Nanobody design against a Pseudomonadota monooxygenase

Target monooxygenase: MATVLVRYHLSNIPPRSDVMEIMMLSAQNKFKGLPHLHSKQFCYDEKTGDGLSVYLWDSRANAEAFFTKEFIDNFTEKFGAVPSLEYYDTLLTVDNRVGDIVVEE

Starting nanobody (VHH), numbered sequentially along the chain: QVQLQESGGGLVQPGGSLRLSCAASGRTENIYSASWFRQAPGKEREFVAVAAYDGDDTFYADSVQGRFTVSRDDAKNTVYLQMNSLKPEDTAVYYCAILMRLRGGTFRRYWGQGTQVTVSS

Predicted starting complex, target first:
């Protein structure tokens, strides 16, 4: 399991409702049912224009296969901001919505 | 510049149907999405539905899922909201909105003037 953080800044600081609309379409079209992706949290602070996406992937290799140069270039063109990516091994997950502690391998 | 003209609001009984229309005029080349919002008296404006302008992707608020359908007619630059099984709680001013994708990756929102929908016996 791998956790990827994608950080970005929207310089025109659009309102939450505008960003939410983009996120809803992206969630439905791109991420819902995406193979190898366990979850994605879409975060945005409308006071600062800072965005954060938190991905949980089934492996680092599959995460790296998704986050290509093309992904970064398309993101940069669409939002006018270069995203930063941080990768972490995910060792343990607590998800109280399913009521379990999962040791990740 | 883009201008939005809503139509199709009115009075309907519970369980009835209405179809709202939103005609976009002006410079429409860079529309990312078209959406419907609503505002009931004394409440904040809330999201209802959105359609992507490129492809068939849509998203609906939970309160309208399965009852409302958003669609587009690209030849007329028009977005529709088909509202079925209307309830008194759907009473609101309905606003059409578009999200324009500008050069440099920024976005701009344009609003229509709103159309009243009243669901009452």
């Amino acid at each position: 399991m791998a956790t990827v953080l994608v950080r970005y800044h929207l310089s025109n600081i659009p309102p939450r409702s505008d960003v939410m609309e983009i996120m809803m379409l992206s969630a439905q079209n791109k991420f819902k049912g995406l193979p190898h992706l366990h979850s994605k949290q879409f975060c945005y602070d409308e006071k600062t224009g800072d965005g954060l996406s938190v991905y949980l992937w089934d492996s680092r290799a599959n995460a790296e296969a998704f986050f290509t140069k093309e992904f970064i270039d398309n993101f940069t063109e669409k939002f006018g901001a270069v995203p930063s990516l941080e990768y972490y091994d995910t060792l343990l997950t607590v998800d109280n919505r399913v009521g379990d502690i999962v040791v990740e391998e | 510049q883009v201008q939005l003209q809503e139509s199709g609001g009115g009075l309907v009984q519970p369980g009835g149907s209405l179809r709202l229309s939103c005609a976009a005029s002006g410079r429409t080349e860079n529309i990312y999405s078209a959406s419907w919002f609503r505002q009931a008296p004394g409440k904040e404006r809330e999201f209802v539905a959105v359609a992507a302008y490129d492809g068939d992707d849509t998203f609906y608020a939970d309160s309208v899922q399965g009852r409302f359908t958003v669609s587009r007619d690209d030849a007329k630059n028009t977005v529709y909201l088909q509202m079925n099984s209307l309830k008194p709680e759907d009473t609101a001013v309905y606003y059409c909105a578009i999200l324009m994708r500008l050069r440099g990756g920024t976005f701009r929102r344009y609003w229509g003037q709103g159309t009243q929908v009243t669901v009452s016996s």

All structures and binding outcomes here come from computational prediction, and none has been measured in an assay.

1. Variant S35I, R109T has far lower predicted affinity than the parent (the best design so far, here the starting nanobody). In the parent, S35 in CDR1 hydrogen-bonds to target E21, and R109 in CDR3 forms salt bridges with target D18 and E21. Neither replacement can pair with these acids as the original does, and the variant cannot be placed reliably on the target.

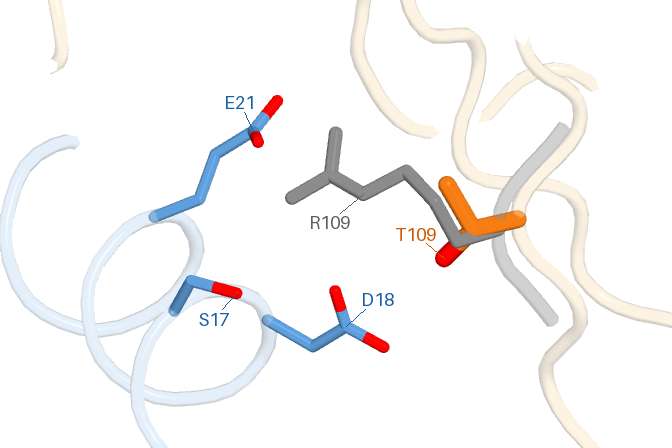
R109T laid onto the parent's pose near target D18 and E21, with the old side chain gray, the new one orange and target residues blue. Here and below, any dashes link polar atoms that lie close in one sampled model; the text goes by what most predictions agree on, which may be fewer bonds.

2. The G104D, R109M variant is predicted to be a much weaker binder than the parent, with no dependable binding mode. Methionine keeps much of arginine's length but not its charge, while aspartate adds an acid where CDR3 only grazes target F79 and G80. Either mutation could be responsible.

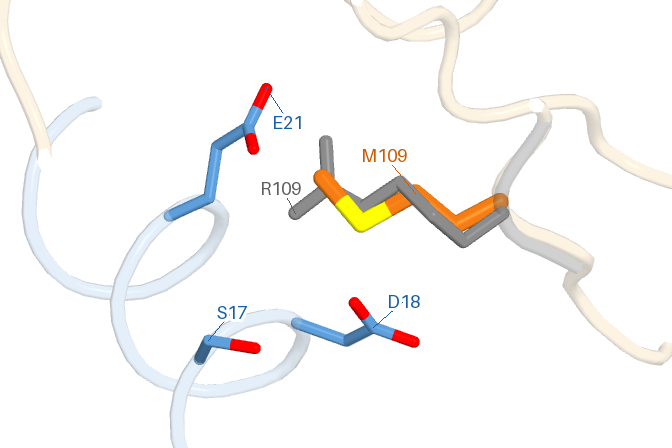
R109M laid onto the parent's pose, beside target S17, D18 and E21.

3. Against the target, the F59L, L99K form is predicted to perform far worse than the parent, and its placement is uncertain. F59 in CDR2 normally rests on target M24, and L99 in CDR3 on target D18 and I22. Lysine might seem to suit D18, but it would also bring a charge against the nonpolar I22.

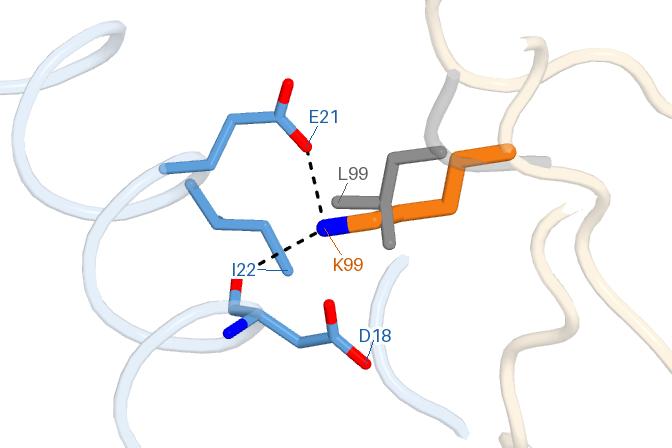
L99K with target D18, E21 and I22.

4. With A52I, interaction with the target is predicted to be strongly disfavoured, and no reliable complex emerges. A52 in CDR2 sits against L25 on a target helix. Isoleucine is also hydrophobic, so the likely problem is too little room for a larger, branched side chain.

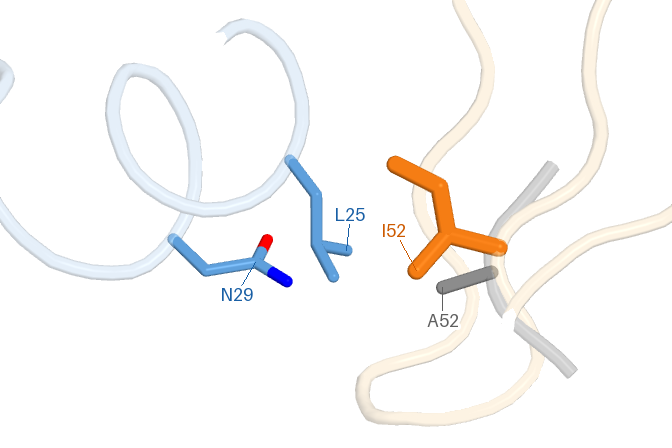
A52I with target L25 and N29.

5. Variant T58N, L99Y has far lower predicted affinity than the parent and no trustworthy pose. T58 in CDR2 only brushes target L25 and Q28. Tyrosine at 99 may be too bulky for leucine's place against target D18 and I22, though the two mutations cannot be separated.

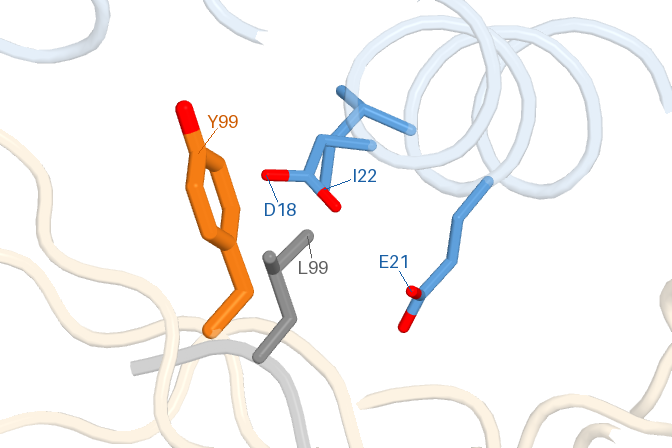
L99Y with target D18, E21 and I22.

6. The A52I, L99N variant is predicted to bind much more weakly than the parent, again without a reliable placement. Asparagine would offer a polar amide to target I22. Since A52I is heavily penalised by itself, this says little about position 99.

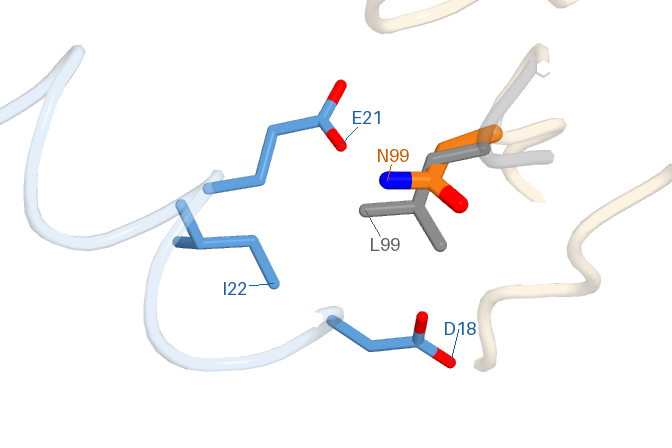
L99N laid onto the parent's pose, beside target D18, E21 and I22.

7. The R109L form is predicted to perform far worse than the parent, and its binding mode is unresolved. This mutation isolates position 109, where leucine cannot form the salt bridges to target D18 and E21. Together with the threonine and methionine variants, it suggests that the positive charge anchors the interface.

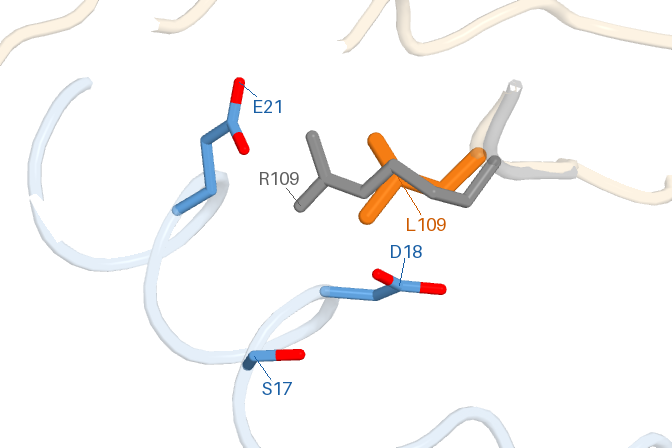
R109L laid onto the parent's pose, beside target S17, D18 and E21.

8. With T106Y and F107W, predicted interaction with the target is favoured over the parent's. In CDR3, Y106 keeps threonine's contact with target N12 and adds S11. W107 keeps target I22, trades F79 for P14 and K78, and makes a backbone hydrogen bond to N12. Binder R101 also reaches target K78. The larger rings plausibly cover the target's loop better, and both are carried forward in the new parent.

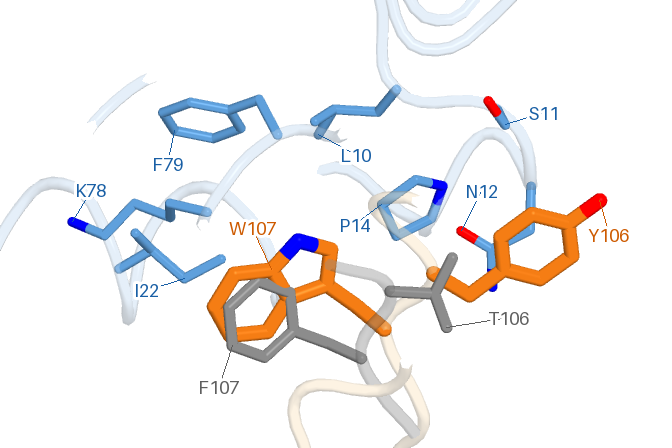
F107W and T106Y with target S11, N12, P14, I22, K78 and F79.

9. Variant S33G, A52S has lower predicted affinity than the parent. Glycine removes the hydrogen bond from CDR1 to target E21, while S52 still touches target L25 but brings a hydroxyl to a nonpolar contact. Either could be costly. New hydrogen bonds from binder Y32 and T58 to target K78 and Q28, respectively, evidently do not compensate.

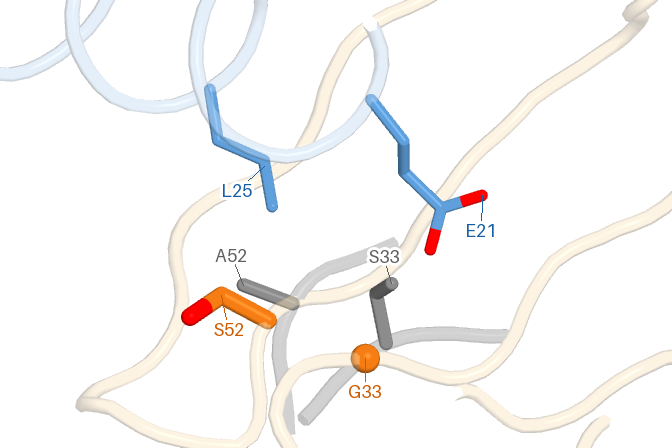
A52S and S33G with target E21 and L25.

10. The Y32M, Y106N variant is predicted to be a stronger binder than the parent and takes its place. M32 in CDR1 keeps target I22 but lets go of K78. N106 stays against target N12 and now hydrogen-bonds to S11, a sensible match for this polar loop. Binder R101 gains target E77 and G80, and W107 gains target L10. The improvement cannot be assigned to one mutation.

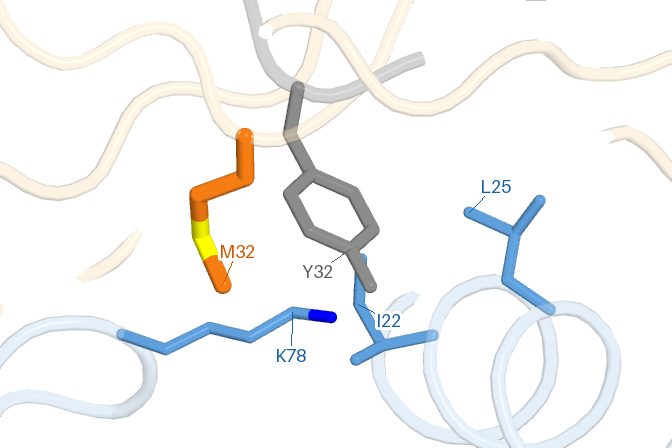
Y32M with target I22, L25 and K78.

11. The D57F, G105N form is predicted to perform worse than the parent. F57 in CDR2 touches target N29, as the aspartate does. Where G105 makes only glancing contact, N105 hydrogen-bonds to target H9 and S11 and meets L10, G80 and A81. Binder R101 exchanges its packing against target E77 and G80 for a hydrogen bond to the K78 backbone. These contacts do not readily explain the decline.

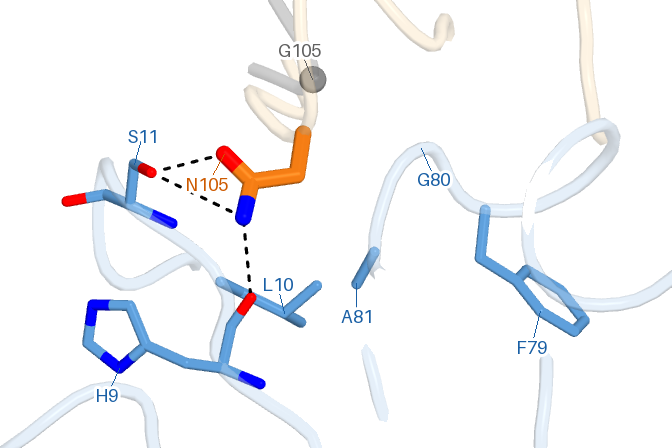
G105N with target H9, L10, S11, G80 and A81.

12. Under F59A, predicted interaction with the target is about unchanged, and the parent is retained. Alanine still touches target M24 and Q28 and adds L25. Binder Y60 gains a backbone hydrogen bond to target Q28, while framework F47 loses target M24. The ring seems dispensable, which casts suspicion on L99K in variant 3, although that variant has a different parent.

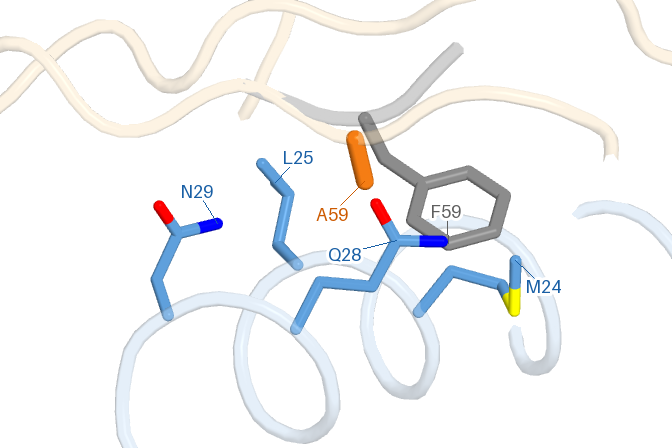
F59A with target M24, L25, Q28 and N29.

13. Variant S35R has lower predicted affinity than the parent, even though it turns a hydrogen bond with target E21 into a salt bridge. Binder R109 already pairs with that glutamate, so a second large cation may crowd the site. A small polar side chain appears to fit better.

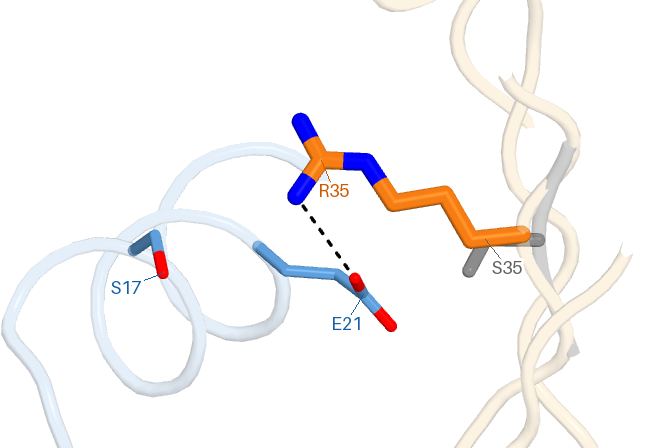
S35R with target S17 and E21.

14. The M32Y, S33G variant is predicted to be a much weaker binder than the parent. Y32 touches target I22, K78 and F79 and hydrogen-bonds to the K78 backbone, but G33 gives up the bond to target E21. Binder R101 shifts from target E77 and G80 to the K78 backbone. Both S33G variants lose ground, which suggests that the serine matters, though neither isolates it.

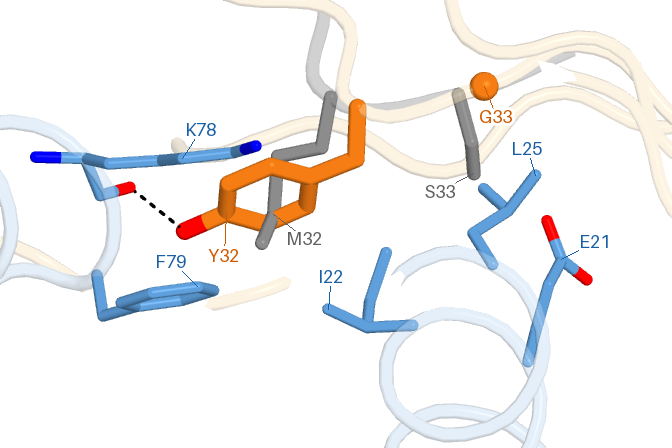
M32Y and S33G with target E21, I22, K78 and F79.

15. Against the target, the R101L form is predicted to perform better than the parent and is carried forward. This CDR3 position loses its contact and backbone-directed hydrogen bond with target E77 but keeps F79 and G80. Binder M32 now reaches target F79, and G104 makes a backbone hydrogen bond to target S11. Leucine probably suits the nonpolar F79 better and removes a positive charge near target K78.

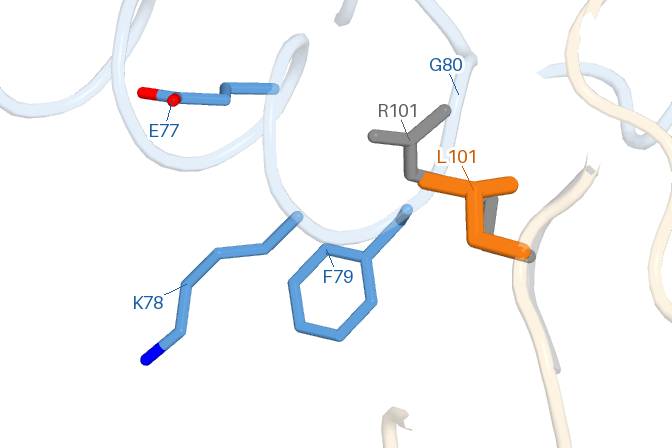
R101L with target E77, K78, F79 and G80.

16. With M32F and D57P, predicted interaction with the target is disfavoured relative to the parent. F32 keeps target I22 but swaps F79 for L25, and binder L101 moves from target F79 and G80 to I22. P57 still touches target N29, but neighbouring T58 loses its backbone hydrogen bond to that residue. A stiff ring at 32 or a proline-constrained CDR2 could each disturb the fit.

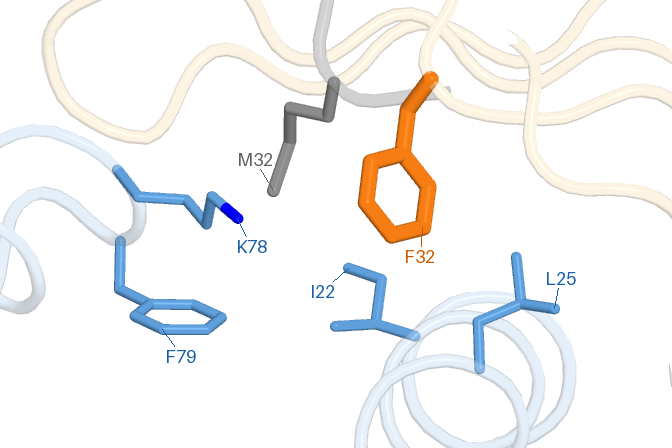
M32F with target I22, L25, K78 and F79.

17. Variant F59Y, W107F has far lower predicted affinity than the parent. Y59 keeps target M24 and Q28. F107 keeps target L10, N12, P14 and F79, but loses D18, V19, I22 and the hydrogen bond to the F79 backbone, for which it lacks tryptophan's ring NH. Binder F47 and L101 also lose target M24 and G80, respectively. The contacts point toward W107F, although it is not tested alone.

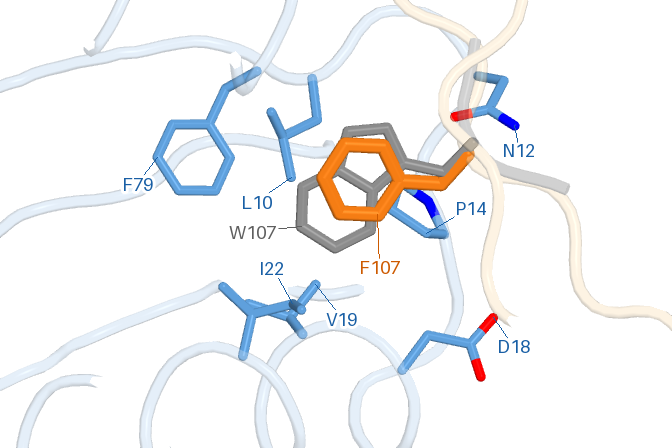
W107F with target L10, P14, D18, V19, I22 and F79.

The best design overall is variant 15, which differs from the start by Y32M, R101L, T106N and F107W. It has a confidently modelled interface and is predicted to bind far better than the starting nanobody.

Final sequence: QVQLQESGGGLVQPGGSLRLSCAASGRTENIMSASWFRQAPGKEREFVAVAAYDGDDTFYADSVQGRFTVSRDDAKNTVYLQMNSLKPEDTAVYYCAILMLLRGGNWRRYWGQGTQVTVSS

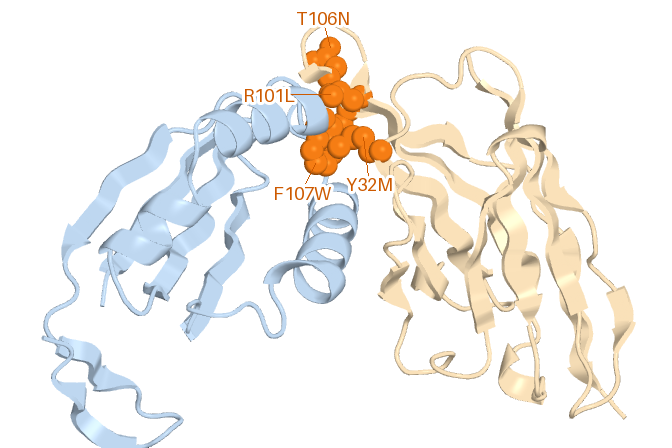
The final complex, with the target pale blue, the binder pale orange and side chains that differ from the start as orange spheres.

The predictions favour a binder that answers the target's acidic D18 and E21 with arginine at 109, supported by small hydrogen-bonding serines at 33 and 35. Around target I22 and F79 they favour flexible or aliphatic hydrophobes (M32, L99 and L101), together with tryptophan at 107, which also spans target L10, P14 and V19. Of these four, only L101 is supported by a single mutation.

At the edges, binder N106 and the backbones of G104 and W107 hydrogen-bond to the target's S11–N12 loop, and binder D54 pairs with target K78. Binder F47, V50, A52 and F59 cover target M24 and L25, with position 52 best kept small and position 59 tolerating alanine.

The clearest things to avoid, by these predictions, are an uncharged residue at 109, branched bulk at 52 and arginine at 35. Paired mutations also argue, less firmly, against glycine at 33, a ring at 32, a smaller ring at 107 and replacing D57 or L99.